# Designing a minibinder against a Suppressor of fused-like protein

The target is a Suppressor of fused-like domain-containing protein from Chloroflexota.

Target sequence: MNPLEYLMPQPPFELSPDQQAECDALFASTPAGGWIDYRLATPKWQFLSYLCQSKNLVLHGSQNLTLDEVEPRKALDIRAFSAQEAIYATTDGIWVMYFAIVVRKKYSPLSLFNSCLNVRLSPEQILGPLYFFSITHSALVQNPWCNGAIYLLPRKNFEQEPPQHMLGAEIVFPHWISAQSAKPVAKLLVQPQDFPFLAQVHGHDDEKLTRLAAANPDGFPWPKALIV

Starting binder: MEERIERKMRRLYRKSVSDLEDGSFDLPSFGVVIVNDDDDDDDGSVNPNNPDDILKVIIFNVFIEYLLYVLIDRARS

Co-folded model of the target and the binder:
Amino acid sequence: MNPLEYLMPQPPFELSPDQQAECDALFASTPAGGWIDYRLATPKWQFLSYLCQSKNLVLHGSQNLTLDEVEPRKALDIRAFSAQEAIYATTDGIWVMYFAIVVRKKYSPLSLFNSCLNVRLSPEQILGPLYFFSITHSALVQNPWCNGAIYLLPRKNFEQEPPQHMLGAEIVFPHWISAQSAKPVAKLLVQPQDFPFLAQVHGHDDEKLTRLAAANPDGFPWPKALIV
Amino acid sequence: MEERIERKMRRLYRKSVSDLEDGSFDLPSFGVVIVNDDDDDDDGSVNPNNPDDILKVIIFNVFIEYLLYVLIDRARS
């Protein structure tokens, strides 16, 4: 089985000095808290990832276009780190878009599963970023995508999710949280076509998945058979 | 080799389900992120009080761990 069919590598990402200068100029010309008038040939995800690195920012994606301030919210997660009342953000310009473009209320009930991580095998050998995206199949076939917003936030007061360890490798997540509200330094409108993995989002059958897993726990990896 | 990894993941799955039933639930996560929403009315996310939602989280988390295990093992062989 090829794990890269599901944990997909980042598309090529290299900005020339001229492209970096264009990103810097566009950001600098945007009024504080204002909408970025995006005019660059550079894909938006590369712009966002570059700004996180160069301006010490984090990104919050939302279907809500009207946030003047991003506030801590309680997450529905079973992990202690992700169950806190916090702002959840990322430094990854691709991963953030998944949260920005999904129309959740219209297709309830639905579930979203996703991953964005780097595998550090040694100080010199990193695999990633790697991405996984899945959504309830019945929602996927009805086109659950719409325009959304990316809020660019100061990284101040954010802490990164601690790494995990596996087989002597370190698994590092570009996932950041803050217990304090944050005012956006800029905002960016994104469309579903800005998301590079739109056509590679998997559909899963929620009911069939849990039923088959309960009936045949020895049949692993059953999610592969149920993810289209 | 993949048979050994699969057996390990089946054991992890059984243990995770057992921990859920016992109320001692603490999953290591390799990237199953439950999505927050800025809208107070949004209930499209995983419900931690619904066992079927939690079971799905376990299944995907074990699947991601399986993929990572295979990836790391191949990179080192």

All structures and binding effects here come from computation, not measurement.

## Trial 1

What does F30P/E65M do to the starting binder?

Predicted affinity is essentially unchanged, so the starting design remains the parent. In a binder loop, F30 lies against target Q164, M166 and I171. Proline trades these for target F173 and retains the backbone hydrogen bond to target S115. In binder helix 2, methionine rests on target M166 just as glutamate did.

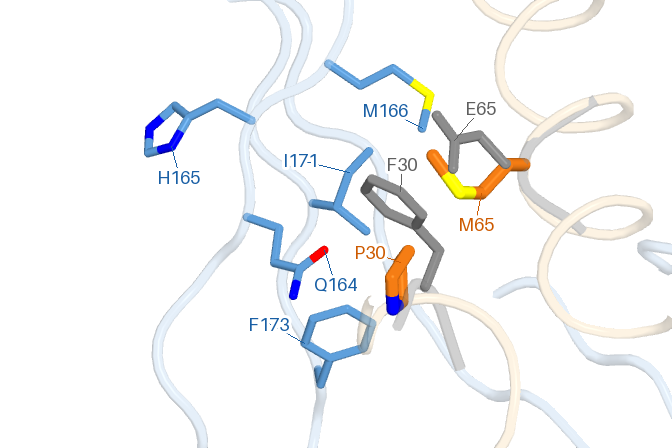
F30P/E65M near target Q164, M166, I171 and F173, with old side chains gray, new ones orange and target residues blue. Only one of the repeated predictions is pictured each time, with dashes for its possible hydrogen bonds; the description keeps to bonds found in a majority of the models.

## Trial 2

How does Y13F/S29L compare with the parent?

It is expected to be a stronger binder and becomes the new parent. In helix 1, Y13 touches target P217, whereas phenylalanine also reaches A213 and W222, a nonpolar patch that plausibly suits a ring without a hydroxyl. Loop residue L29 gives up serine's hydrogen bond to target R79 but still leans against it. The pose also shifts, and binder V32 forms backbone hydrogen bonds with target N114, so neither mutation can take sole credit.

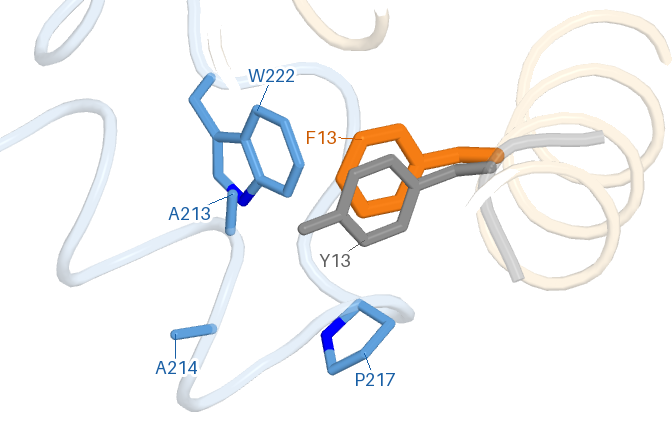
Y13F beside target A213, P217 and W222.

## Trial 3

What follows from adding E2K/D37S/I59D?

Predicted affinity decreases, and the mutations are dropped. I59, in helix 2, sits against target L209 and A213, while aspartate only grazes L209 and W222. Placing a charge on this hydrophobic surface is a likely cost. K2 also loses glutamate's hydrogen bond to the backbone of target M1, and loop position 37 makes little contact with either side chain.

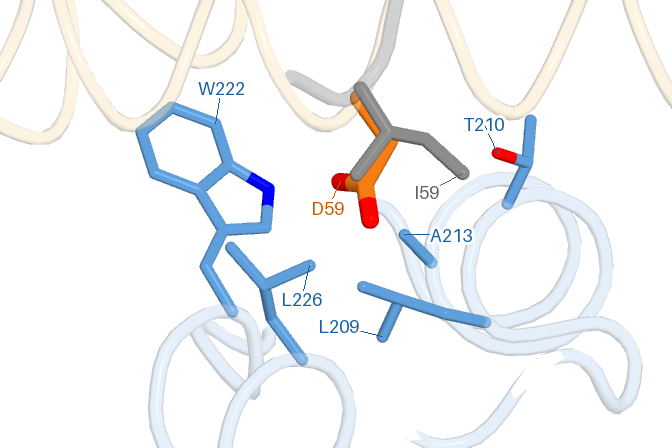
I59D among target L209, A213 and W222.

## Trial 4

Is E6K/V32N/D37T favorable or unfavorable?

It is computed to be favorable, and this variant becomes the parent, carrying Y13F/S29L with it. In the binder's strand, N32 preserves the backbone pairing with target N114 and adds side-chain hydrogen bonds to target R79 and N114, which valine cannot make. T37 settles against target R104, while K6 in helix 1 stays on target P221. The amide's bonds are an attractive explanation, though the three mutations are not tested separately.

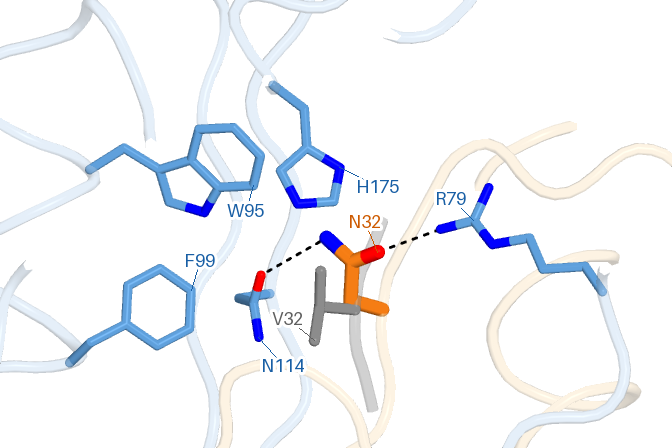
V32N next to target R79 and N114.

## Trial 5

How does the binder respond to L29S/N32D?

A weaker binder is expected, so the parent stays. S29 hydrogen-bonds to target R79 but offers less nonpolar surface than leucine. D32 replaces asparagine's side-chain hydrogen bonds with a salt bridge to R79, while also coming close to the negatively charged target D77. That repulsion, the smaller side chain at 29, or both may outweigh the new ion pair.

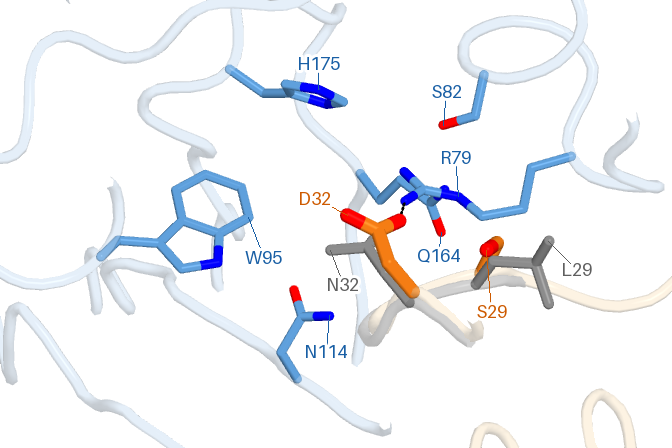
L29S/N32D around target R79 and N114.

## Trial 6

What is the effect of F30L/F63Y/I72V?

The computed binding is about the same, and the parent is kept. L30 holds the backbone bond to target S115, but of the ring's partners retains only M166. In helix 2, Y63 stays on target F132, F220 and L226 while losing Y6, and V72 retreats from a broad hydrophobic patch to target L121 alone. New contacts elsewhere, including a salt bridge from binder D40 to target K105, may compensate.

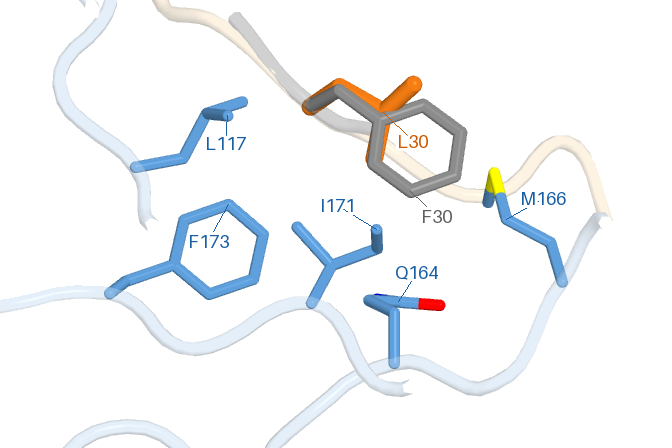
F30L near target Q164, M166, I171 and F173.

## Trial 7

What happens with R10A/F60S/L71D?

Predicted affinity decreases sharply, and the variant, which cannot be placed reliably on the target, is discarded. In the parent, R10 of helix 1 hydrogen-bonds to the backbone of target D218 and F220. Along helix 2, F60 rests on target F113, N114 and F132, and L71 on target P3, L4 and L127. The mutations remove the bonding group, delete the ring and put a charge at a nonpolar site. Any of these could contribute.

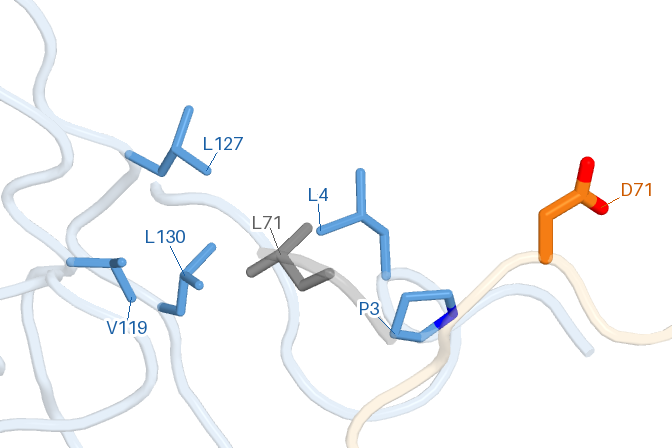
L71D, laid onto the parent's pose, near target P3, L4 and L127.

## Trial 8

Where does D40Y/N47V/F60G leave predicted affinity?

It decreases, so the parent is unchanged. Without the F60 ring, glycine hardly reaches target F113 and leaves N114 and F132, probably opening a gap in the interface. In the long acidic loop, D40 touches target Q63, but tyrosine finds no stable partner. Position 47 remains marginal, skimming target L76 and its neighbors. The loop also loses the salt bridge from binder D39 to target R73, so the ring may not be the whole story.

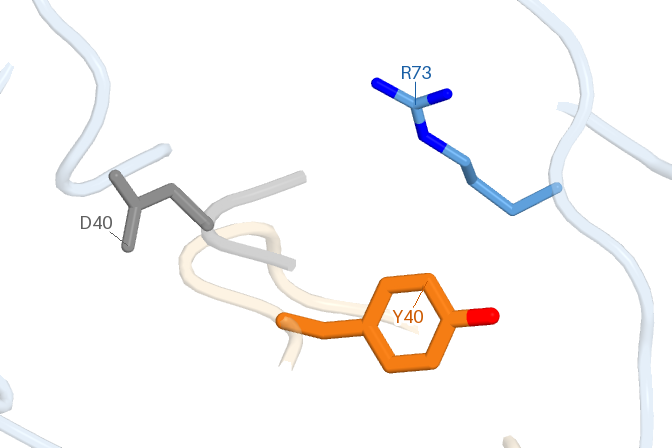
D40Y near target R73, with the old binder laid onto the new pose.

## Trial 9

How does L29D/N32S/S45N fare?

This set is computed to be strongly unfavorable and is not kept. D29 loses leucine's contacts with target R79 and approaches target E161, a like charge. S32 maintains the backbone pairing with target N114 but lacks asparagine's bond to R79. Loop position 45 goes from brushing target L76 to no lasting contact. Charge repulsion and a looser hold on R79 are plausible causes.

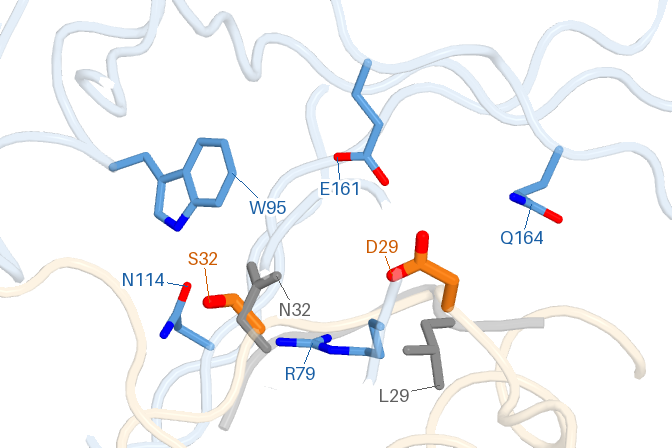
L29D/N32S near target R79, N114 and E161.

## Trial 10

Does N36V/D52E alter predicted binding?

Not appreciably, and the parent stands. Just past the strand, N36 touches target P109 and hydrogen-bonds to the backbone of target L110. Valine loses the side-chain bond but keeps the backbone pairing, and nestles against target R104, K105 and L110, apparently an even exchange. In helix 2, position 52 only skirts target T210 with either acid.

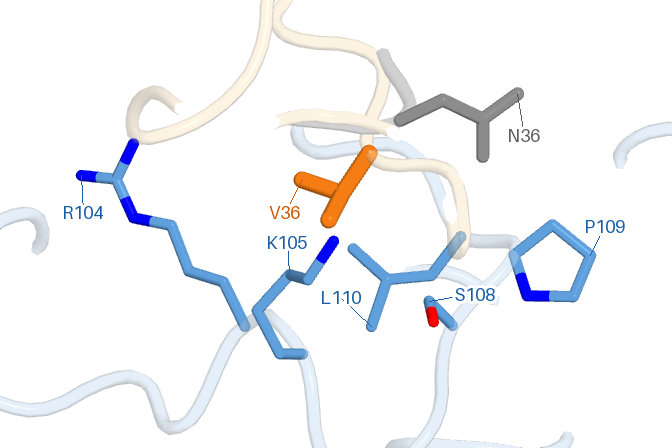
N36V beside target R104, K105, P109 and L110.

## Trial 11

What comes of F13W/I72L?

The variant is expected to bind more weakly and is set aside. Despite its size, W13 touches only target A213, losing P217 and W222, and nearby binder R10 lets go of target D218. L72 retains target V119, M166, L167 and A169 but loses L121. Because valine at 72 was tolerated in trial 6, a poor fit of the bulky indole is the likelier cause, although that remains an inference.

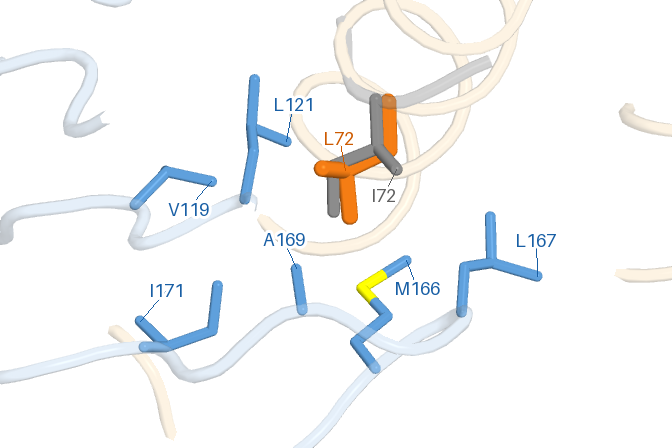
I72L among target V119, L121, M166, L167 and A169.

## Trial 12

What difference does D43E/V70I make?

Predicted affinity holds level, and the parent is retained. In the acidic loop, D43 lies on target Y88, whereas the longer glutamate makes only glancing contact with target H60, R73 and R104. In helix 2, isoleucine meets target P3 just as valine does. Neither added carbon seems to find anything useful.

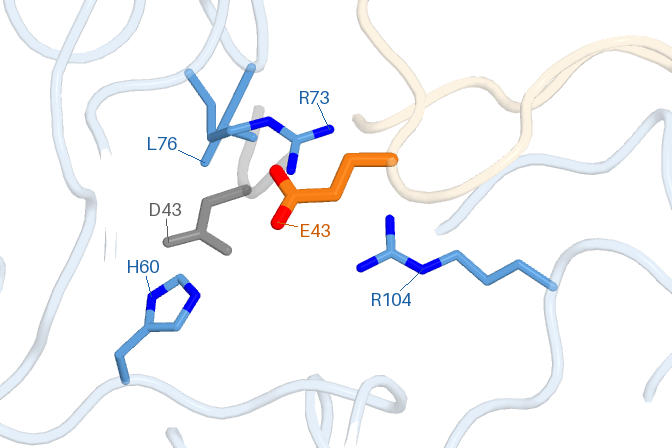
D43E near target H60, R73 and R104, with the old binder laid onto the new pose.

## Trial 13

Is L29D/N32D expected to be a stronger or weaker binder?

It is expected to be much weaker and is rejected. Both aspartates form salt bridges with target R79, but D29 again sits near target E161, and N32's side-chain hydrogen bonds are gone. This variant differs from that of trial 5 only in having aspartate rather than serine at 29, and its predicted loss is larger. That points to the acid at 29, probably through repulsion and the cost of shedding water.

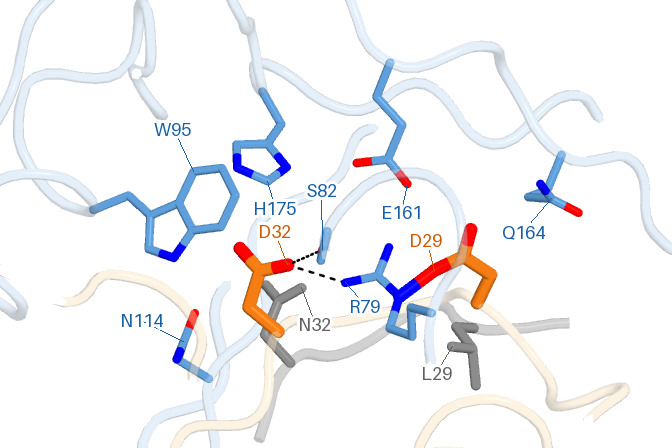
L29D/N32D around target R79, N114 and E161.

## Trial 14

How does G44R/V70Q affect the design?

The computed effect is neutral, leaving the parent in place. G44, in the acidic loop, lies loosely by target A75, L76, D77 and S82, and arginine merely brushes L76. Q70 maintains valine's contact with target P3. Its tolerance of a polar side chain suggests that position 70 sits at the rim of the interface.

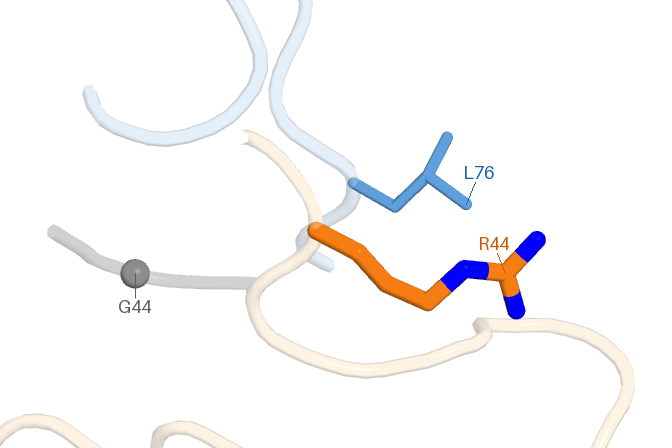
G44R near target L76, with the old binder laid onto the new pose.

## Trial 15

What is the result of L29Q/D40Y/L67F?

Predicted affinity decreases, and none of these is carried forward. Q29 hydrogen-bonds to target R79 through its side chain, replacing leucine's backbone bond. Y40 moves from target Q63 to K105. In helix 2, F67 touches the same target residues as leucine: M1, P3, Y6 and L7. The contacts show no clear cause, though a polar residue at 29 and D40Y have each appeared in earlier predicted losses.

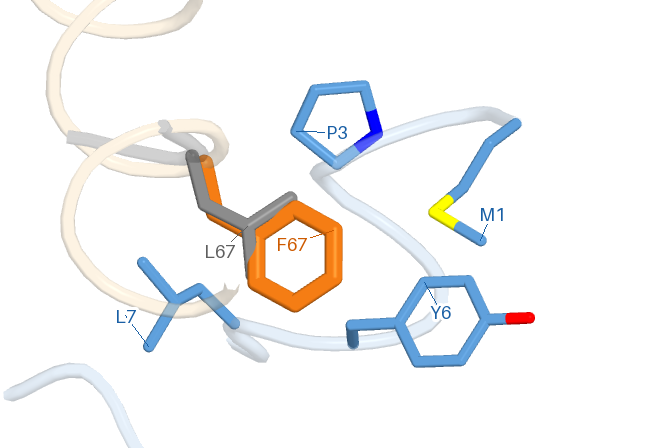
L67F against target M1, P3, Y6 and L7.

## Trial 16

How does R10K/L29I/L67V measure up?

Computed binding stays comparable, so the parent is not replaced. K10 preserves the hydrogen bond to the backbone of target D218 but loses arginine's contacts with F220. I29 still rests on target R79, without the backbone bond, and V67 keeps all of leucine's partners. Each mutation conserves charge or hydrophobicity, which may explain the tolerance.

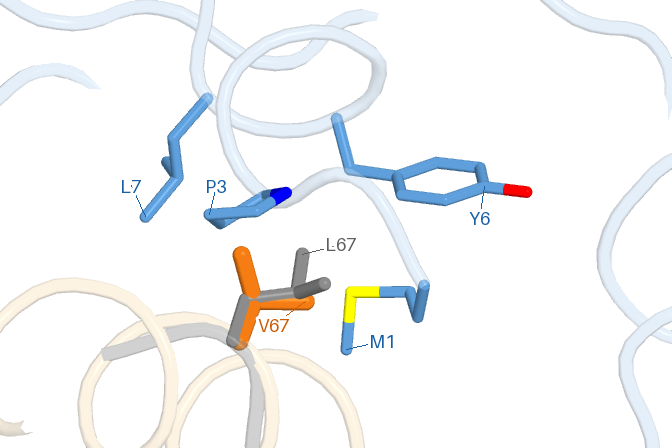
L67V against target M1, P3, Y6 and L7.

## The best design and what the target wants

The best design is the trial 4 variant, E6K/Y13F/S29L/V32N/D37T. It has a confidently modelled interface and is predicted to bind far more strongly than the starting design.

Final binder: MEERIKRKMRRLFRKSVSDLEDGSFDLPLFGNVIVNTDDDDDDGSVNPNNPDDILKVIIFNVFIEYLLYVLIDRARS

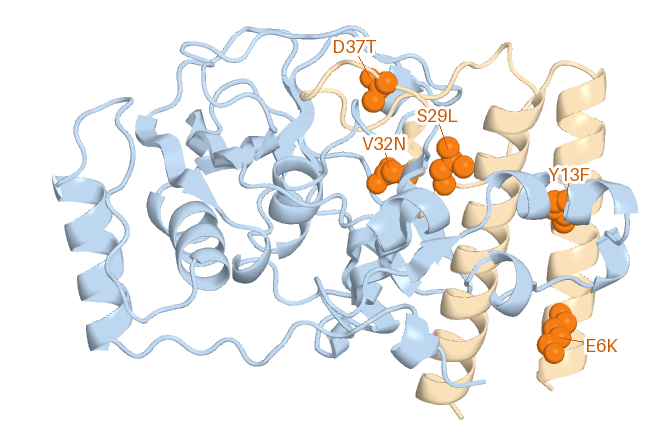
The whole final complex, with the target pale blue, the binder pale orange and side chains that differ from the start as orange spheres.

The predictions favor a hydrophobic face on binder helix 2: I59 on target L209, A213 and W222, F60 on target F113 and F132, and L71 on target P3, L4 and L127. Variants with acids at 59 or 71, or tiny residues at 60, all lose predicted affinity, though always alongside other mutations. Binder positions 63, 67 and 72 contribute contacts but accept some related side chains.

On helix 1, they favor phenylalanine at 13 over tyrosine or tryptophan, and a long basic side chain at 10 to reach the backbone of target D218. The binder's strand pairs with target L112 and N114. Near target R79, the preferred combination is an aliphatic residue at binder position 29 and asparagine at 32. Acids here are best avoided, especially at 29, since target E161 and D77 lie close by.

Binder positions 30, 36, 43, 44, 52, 65 and 70 appear permissive, while tyrosine at 40 occurs only in variants predicted to be weaker.